Substitutions in a minibinder against D-sorbitol dehydrogenase

The chemical problem at this site is to cover a largely nonpolar surface without stranding the polar groups scattered through it. The target, a bacterial membrane-bound, FAD-containing D-sorbitol dehydrogenase, presents aliphatic and aromatic side chains on its helices, mixed with amides, hydroxyls and an arginine that need either water or a partner. All structures here are computed, and each outcome reflects a prediction about the interface, not a measured affinity.

Target sequence: MQGRTDRFLSLSAVLTGFTRAELLCAGVVDEYLRTLDAILPAGLVDELLAACEQLPQGVDLESAFTAQILDDPRMGPVARNLVLLWYCGTWTALPDAWRAAYGASPLDTNHVVSAVAYQAGLQWVAAGAHPAGAQQQGFGAWAMAPERSDP

Starting binder, 67 residues: SDEIKDILVESFPSIVDAYSGYANAEEMEEYYEEVKEALKDDKDPIIKEGVKTLKSLVDEFVKRESN

A model of the two together, with the target as the first chain:
């Protein structure tokens, strides 16, 4: 049976194009789950995890993810914010229409989540930046998003 | 992917706003330079315009920090 952290890593791998192992080694997985739980309405994270897990595998995954998650008015903006969380270490305020429809948290503001999150941002890895943006020597900095930015 | 680049570029105003509570002027300028270098070969006009927008946002932040 998959634990919640493991399910979050699976969703995050689909969203970011990085492997589960790379995301785990960034050292921020538990912090990001706590961040989402603190900011988002109760149950929304679990619904997002479940929606991702019900998607077809293989060649249909990308189109199904777009249709069922990214285009969804409630889950889509959250999924886009999760990309920004992983790549930049930031939470960005959800759109005004979203906040009006589903609830505004006092924590739903533009901010850096933590110093560790900023340093672990996948944008540094994707840009080919020096290991100073990584947590440890030997972290998989060479598993670059650029090779995944085109077909 | 192209989607990730689009998300980043569209979000530069929010990213800079988030970083303005954390980074100093030198760190913000470094961020711009890293993004410019990383995207230097991308020919998409939307990406090119996004990088220019980022420069404007960073320059404004740096001016506020020096005053």
């Amino acid at each position: 049976m998959q634990g919640r952290t493991d399910r979050f890593l699976s969703l995050s791998a689909v969203l970011t194009g990085f492997t589960r192992a790379e995301l785990l080694c960034a050292g921020v997985v538990d912090e990001y789950l706590r961040t989402l739980d603190a900011i988002l309405p109760a149950g929304l994270v679990d619904e997002l995890l479940a929606a991702c897990e019900q998607l077809p595998q293989g060649v249909d995954l990308e189109s199904a993810f777009t249709a069922q998650i990214l285009d969804d008015p409630r889950m889509g903006p959250v999924a886009r914010n999760l990309v920004l969380l992983w790549y930049c270490g930031t939470w960005t305020a959800l759109p005004d229409a979203w906040r009006a429809a589903y609830g505004a948290s006092p924590l739903d503001t533009n901010h850096v989540v933590s110093a560790v999150a900023y340093q672990a941002g996948l944008q540094w890895v994707a840009a080919g930046a020096h290991p100073a943006g990584a947590q440890q020597q030997g972290f998989g900095a060479w598993a670059m998003a650029p090779e995944r930015s085109d077909p | 992917s192209d989607e990730i680049k689009d998300i980043l570029v569209e979000s530069f105003p929010s990213i800079v706003d988030a970083y303005s509570g954390y980074a100093n002027a030198e760190e913000m300028e470094e961020y711009y330079e890293e993004v410019k270098e990383a995207l230097k070969d991308d020919k998409d006009p939307i990406i090119k315009e996004g990088v220019k927008t980022l420069k404007s946002l960073v320059d404004e932040f740096v001016k506020r920090e020096s005053n």

The binder's first helix runs from target T16, V83 and Y87, past C88, to the loop at N110 to V112. Its second helix meets target Q123, W124 and A127. Each mutant is made from and compared with the reference, meaning the best design so far.

1. The double substitution E3->I and S11->G is predicted to strengthen binding. Binder E3 has no stable partner, whereas isoleucine reaches target L70. Glycine gives up most of the serine's contact with target L84, the binder shifts, and its I4 leaves target V83. Either the new nonpolar contact or the room left by glycine could be responsible. Both substitutions enter the reference.

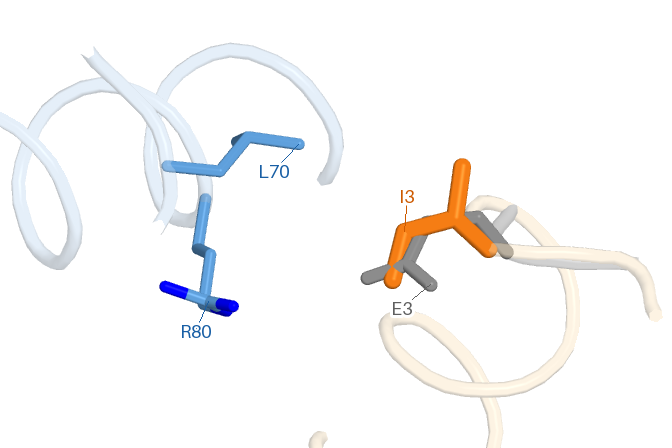
E3->I beside target L70 and R80, with the old side chain gray, the new one orange and target residues blue. Throughout, dashed lines are the polar contacts of just the one model drawn; the description keeps to bonds found in a majority of the models.

2. With Y22->E and A38->T, predicted affinity falls. The binder's Y22 ring lies against target V112, A115 and Y118, while the glutamate, in a shifted pose, meets target W142 instead. T38 picks up target A127, but binder Y31 stops packing against target Q123. Exchanging a ring for a charge on a nonpolar patch is the likelier cost, though it is not isolated. The reference stands.

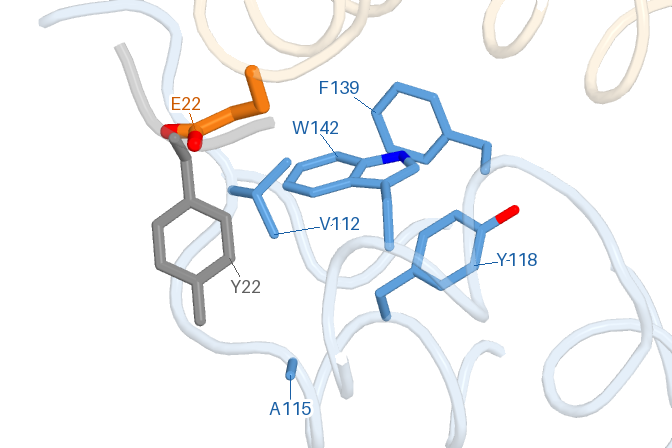
Y22->E with target V112, A115, Y118 and W142.

3. Together, I7->K and A18->K are predicted to diminish binding severely, and neither is kept. In the reference, I7 lies against target R80, V83 and L84, and A18 against target T90, N110 and H111. The mutant cannot be placed reliably, so its contacts are unknown. Lysine plausibly suits neither site, bringing positive charge near R80 and a long chain where a methyl group sat.

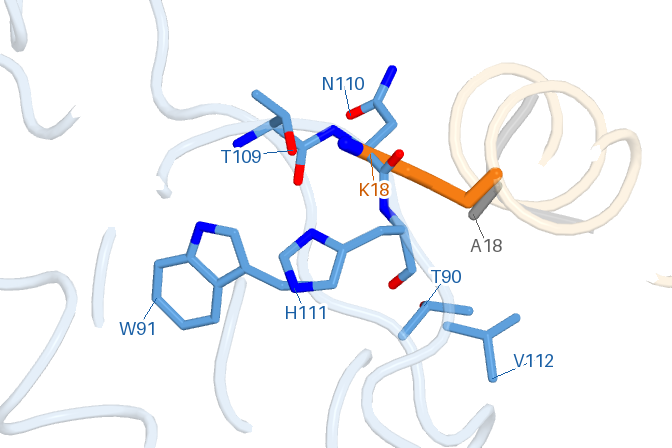
A18->K laid onto the reference pose, among target T90, N110, H111 and V112.

4. Predicted affinity rises with Y31->F, E34->A and V35->Q. F31 still rests against target Q123 but loses the tyrosine's hydrogen bond to it and its contact with target W124. Q35 now hydrogen-bonds to Q123, from a position where valine had no lasting contact. A34 settles against W124, which the glutamate only grazed. Better packing on the indole with Q123 still satisfied could explain the gain, and all three are carried forward as a set.

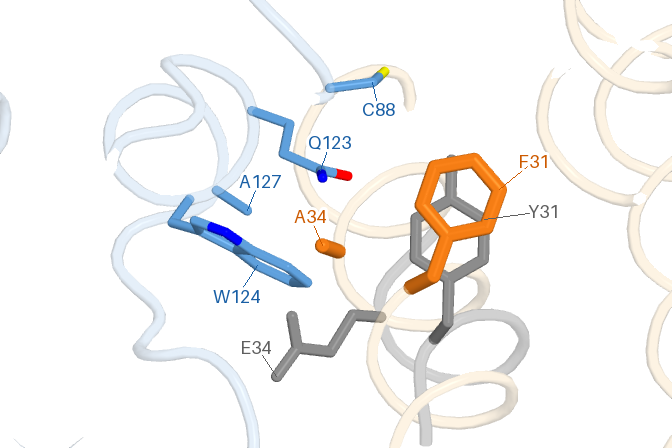
Y31->F and E34->A with target C88, Q123, W124 and A127.

5. The mutant carrying L8->D and A34->I is predicted to weaken binding greatly and is dropped. Binder L8 and A34 lie against target Y87 and W124, respectively. The mutant docks differently, with D8 just brushing W124 and I34 against target T90. A carboxylate facing an aromatic ring, extra bulk against the indole, or both may make the earlier pose unfavorable.

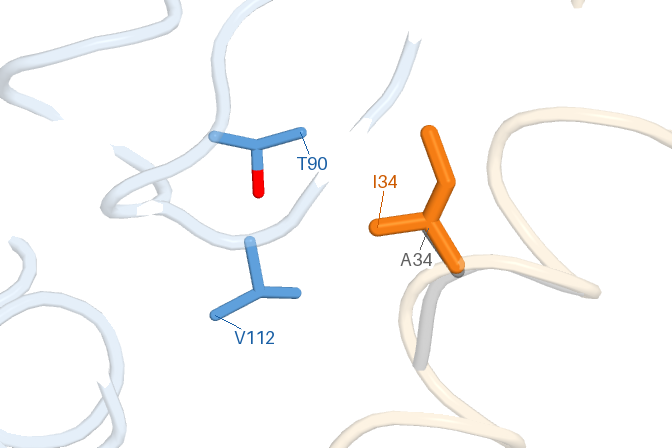
A34->I near target T90 and V112, with the old binder laid onto the new pose.

6. For I7->D alone, predicted affinity falls steeply. Aspartate stays in touch with target R80 but abandons V83 and L84, and as the binder shifts, its A18 and Y19 lose target T90. Even beside an arginine, this position appears to need nonpolar surface more than a complementary charge. The reference keeps I7.

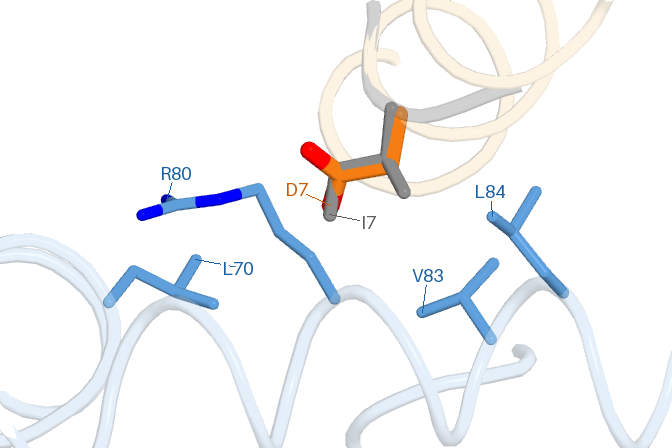
I7->D with target L70, R80, V83 and L84.

7. I15->Y is predicted to diminish binding by a wide margin, so isoleucine stays. Both side chains touch target C88, but the pose moves. Binder Y19 loses its hydrogen bond to target Q123, and binder Y22 and A34 come off target A115 and W124, although binder S14 gains a hydrogen bond to target T92. The ring is probably too large for this central position and levers other contacts apart.

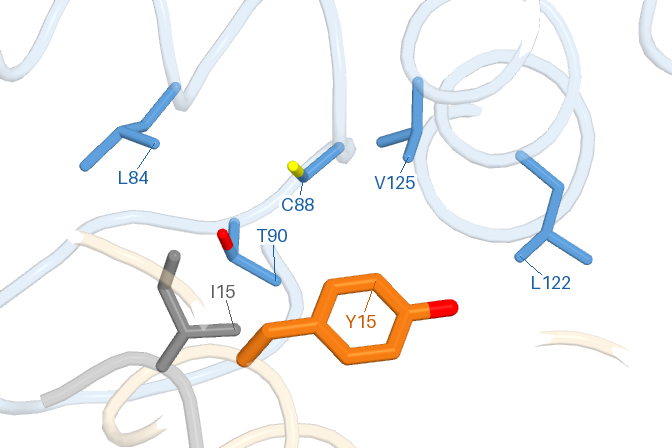
I15->Y with target L84, C88, T90, L122 and V125.

8. Y22->F leaves predicted affinity about where it was. Phenylalanine covers target V112, A115 and Y118 just as tyrosine does, which suggests that the ring does the work and the hydroxyl adds little. The reference retains Y22.

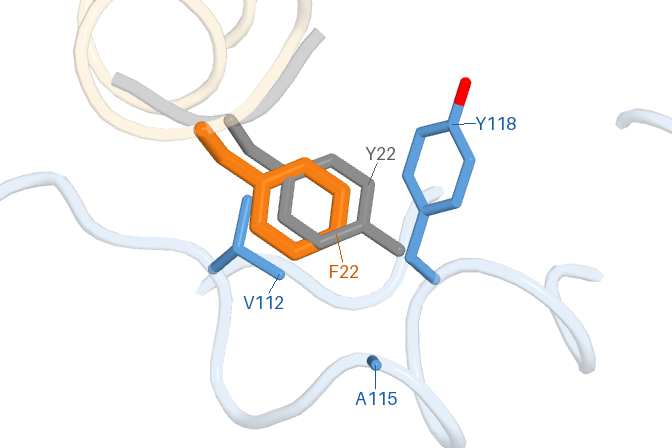
Y22->F with target V112, A115 and Y118.

9. With I3->V, predicted binding hardly changes, and the reference stands. The shorter side chain contacts target F139 in place of L70. Either these nonpolar contacts are interchangeable or neither contributes much.

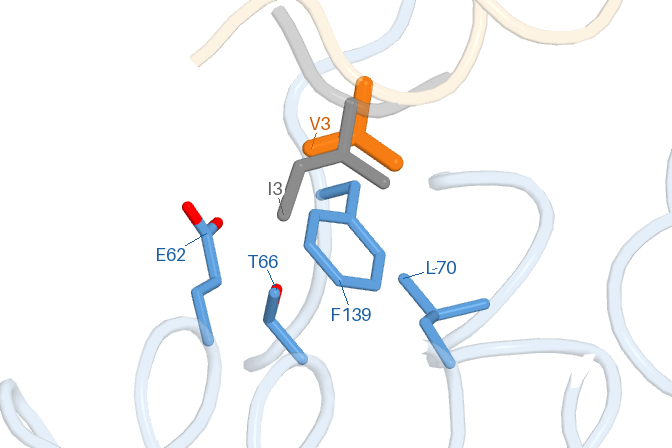
I3->V with target E62, T66, L70 and F139.

10. A18->R is predicted to weaken binding drastically and is discarded. Alanine fits against target T90, N110 and H111, whereas the arginine mutant yields no trustworthy pose. As with the earlier lysine, a long cationic chain probably cannot be accommodated against these loops, and here no second substitution clouds the result.

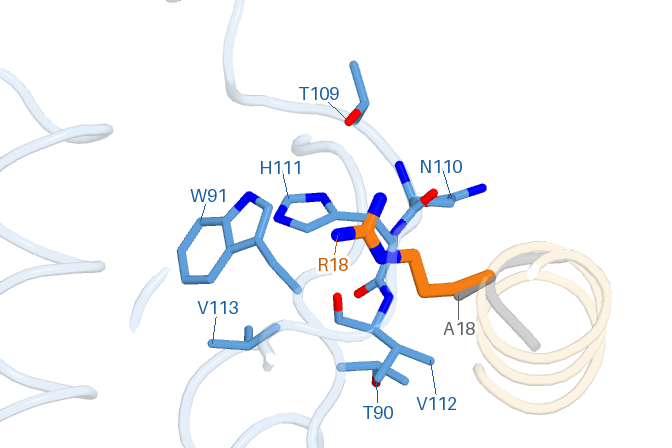
A18->R laid onto the reference pose, among target T90, N110, H111 and V112.

11. The reversion I3->E has no appreciable effect on predicted affinity, and I3 remains. Glutamate lies against target L70 as isoleucine does, presumably through its methylene groups. This tolerance hints that S11->G mattered more in the first mutant, although the background has since changed.

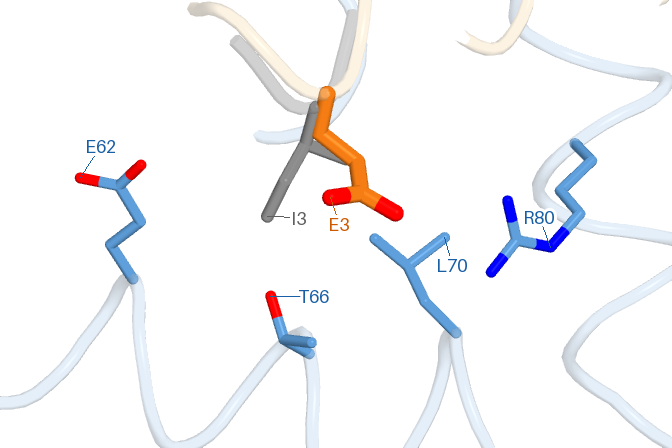
I3->E with target E62, T66, L70 and R80.

12. When A18->Y, E26->N and E30->L are combined, predicted affinity falls sharply. Y18 keeps target N110 and H111 but trades T90 for V112 and W142. In the shifted pose, binder Y19 and Y22 also reach W142, and Y19 hydrogen-bonds to T90, but binder S14 and D17 lose target T92 and N110. Binder position 26 stays off the target and position 30 only skims it, so bulk at 18 is the likeliest cause. None is kept.

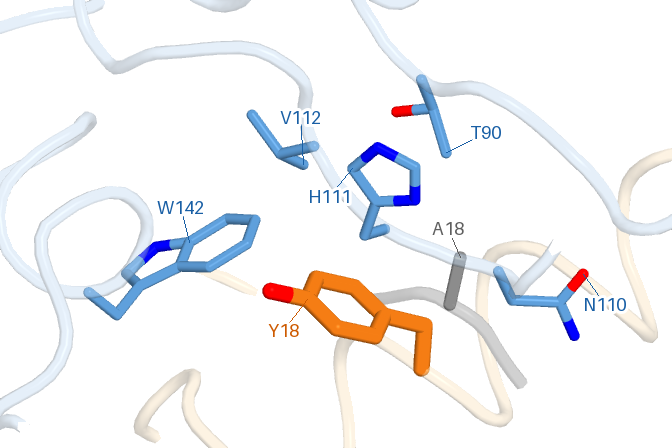
A18->Y with target T90, N110, H111, V112 and W142.

13. The combination of Y22->F, A34->S and E37->D is predicted to diminish binding greatly, leaving the reference unchanged. F22 keeps the tyrosine's contacts and was neutral alone, which points to the other substitutions. S34 still meets target W124, now with a polar side chain, and the shorter D37 loses the contact E37 makes with target A127. These modest changes do not fully explain so large a drop.

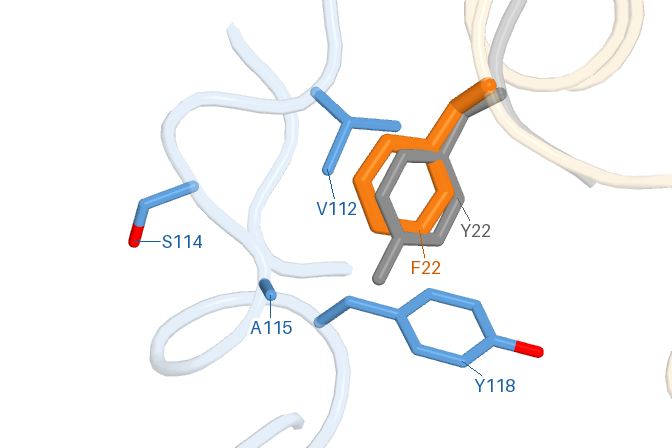
Y22->F with target V112, S114, A115 and Y118.

14. On its own, A38->I is predicted to boost binding. Alanine touches target A126 and A127 in the current reference, and isoleucine keeps both while extending to Q123. The larger nonpolar side chain probably fills space that the methyl group leaves open. The gain comes even though binder I3 loses target L70, and this mutant becomes the reference.

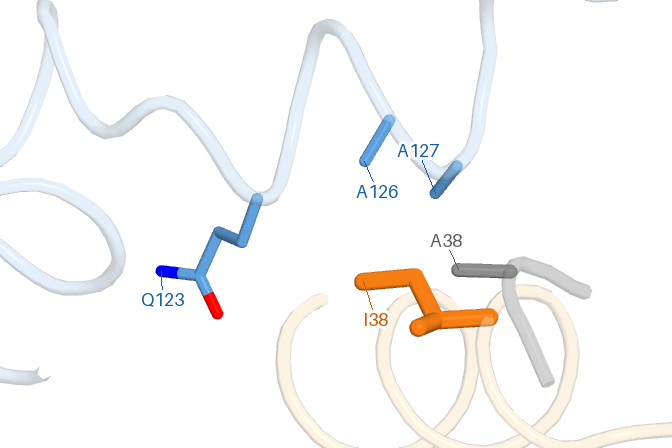
A38->I with target Q123, A126 and A127.

15. Predicted affinity falls with the paired reversions A34->E and I38->A. E34 touches target A127 as well as W124, while A38 exchanges the isoleucine's partners for target W142. Despite some new packing elsewhere, binder Y19 loses its hydrogen bond to target Q123, and binder E37 leaves A127. Removing I38 could suffice to explain this, so the glutamate's share is uncertain. Neither is adopted.

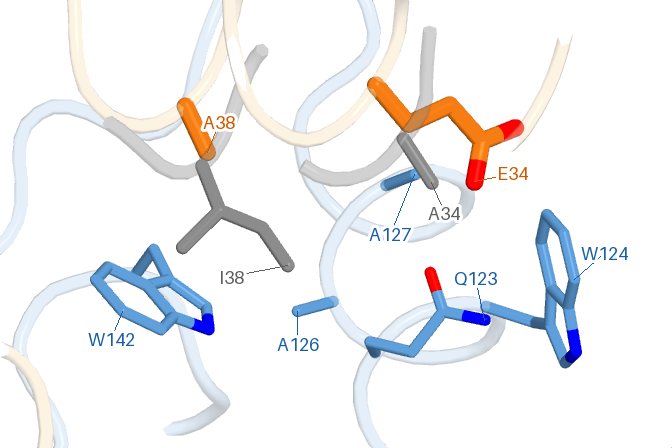
I38->A and A34->E with target Q123, W124, A126, A127 and W142.

16. D17->Y with F31->L leaves predicted binding essentially level, and the reference holds. Y17 stays against target N110 without the aspartate's hydrogen bond, and L31 only grazes target Q123 and W124, where F31 rested on Q123. Target T90 now meets binder I15 instead of A18 and Y19. Either both substitutions are tolerated or their effects cancel.

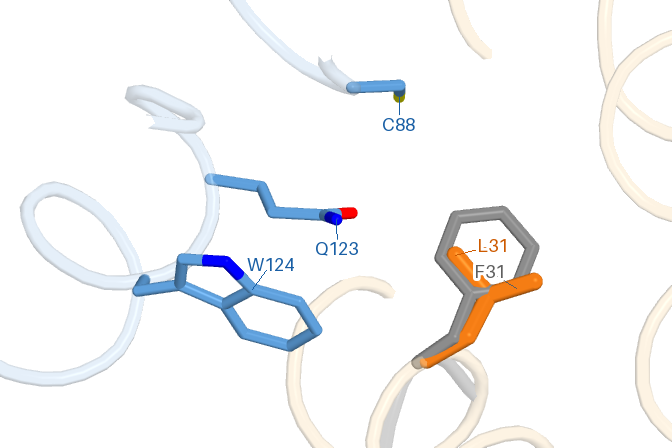
F31->L, in the double mutant, with target C88, Q123 and W124.

17. F31->L by itself makes little difference to predicted affinity and is not carried forward. Leucine again loosens the contact with target Q123, while binder E27 and E30 gain contacts with target Y118 and W124, perhaps in compensation. Comparison with the previous mutant suggests that D17->Y is also roughly neutral, and the hydrogen bond to target N110 dispensable.

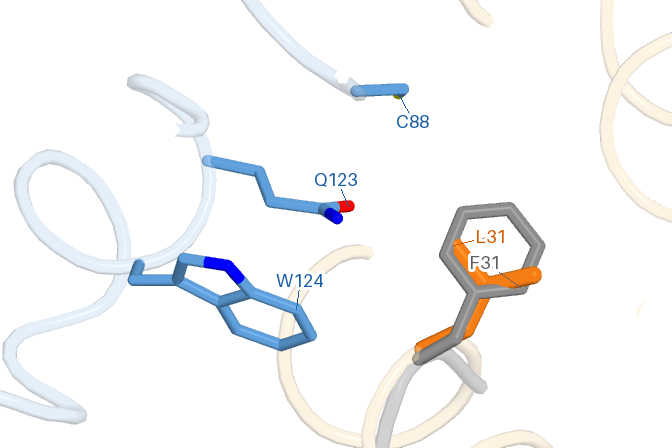
F31->L alone, with target C88, Q123 and W124.

18. A34->R is predicted to weaken binding, so alanine stays. Arginine retains target W124 and reaches A127, while binder E37 loses A127, much as it did with E34. New contacts from binder I4 to target F139 and binder E30 to W124 do not make up the difference. A long, charged side chain here may crowd its neighbor off the target.

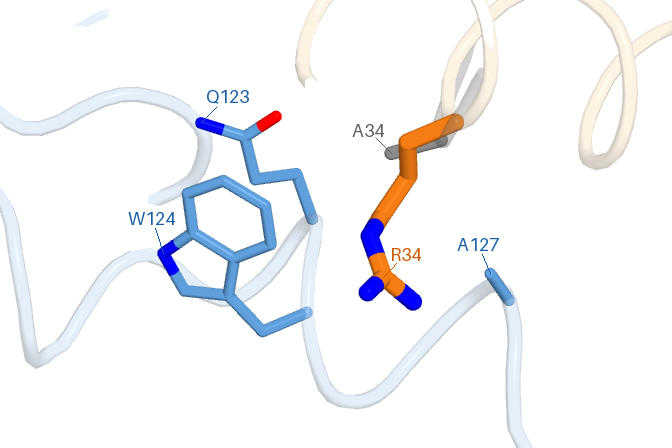
A34->R with target Q123, W124 and A127.

The best design overall is mutant 14, which carries E3->I, S11->G, Y31->F, E34->A, V35->Q and A38->I. Its predicted binding is far stronger than that of the starting design, and its interface is modelled with confidence.

Final sequence: SDIIKDILVEGFPSIVDAYSGYANAEEMEEFYEAQKEILKDDKDPIIKEGVKTLKSLVDEFVKRESN

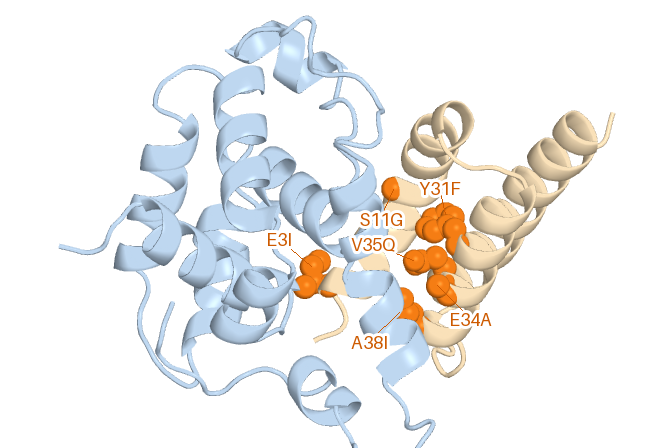
The whole final complex, with the target pale blue, the binder pale orange and side chains that differ from the start as orange spheres.

On the binder's first helix, the predictions favor nonpolar side chains of closely matched size: isoleucine at 7 against target V83 and L84, isoleucine rather than tyrosine at 15 against target C88, and alanine at 18 against target T90, N110 and H111. Either tyrosine or phenylalanine serves at 22, over target V112, A115 and Y118. Binder I4 and L8 cover target Y87, and binder Y19 hydrogen-bonds to target Q123 and the C88 backbone, though I4 and Y19 are never varied and L8 never alone.

On the second helix, they favor isoleucine at 38 over target Q123, A126 and A127, and, as a group, F31, A34 against target W124 and Q35 as a partner for Q123. Binder positions 3, 17 and 31 tolerate the alternatives tried. The changes to avoid are charge at 7, bulk at 15 or 18 and arginine at 34, and, on the weaker evidence of combined substitutions, acidic residues at 8 or 22, other replacements of A34 and a shorter side chain at 37.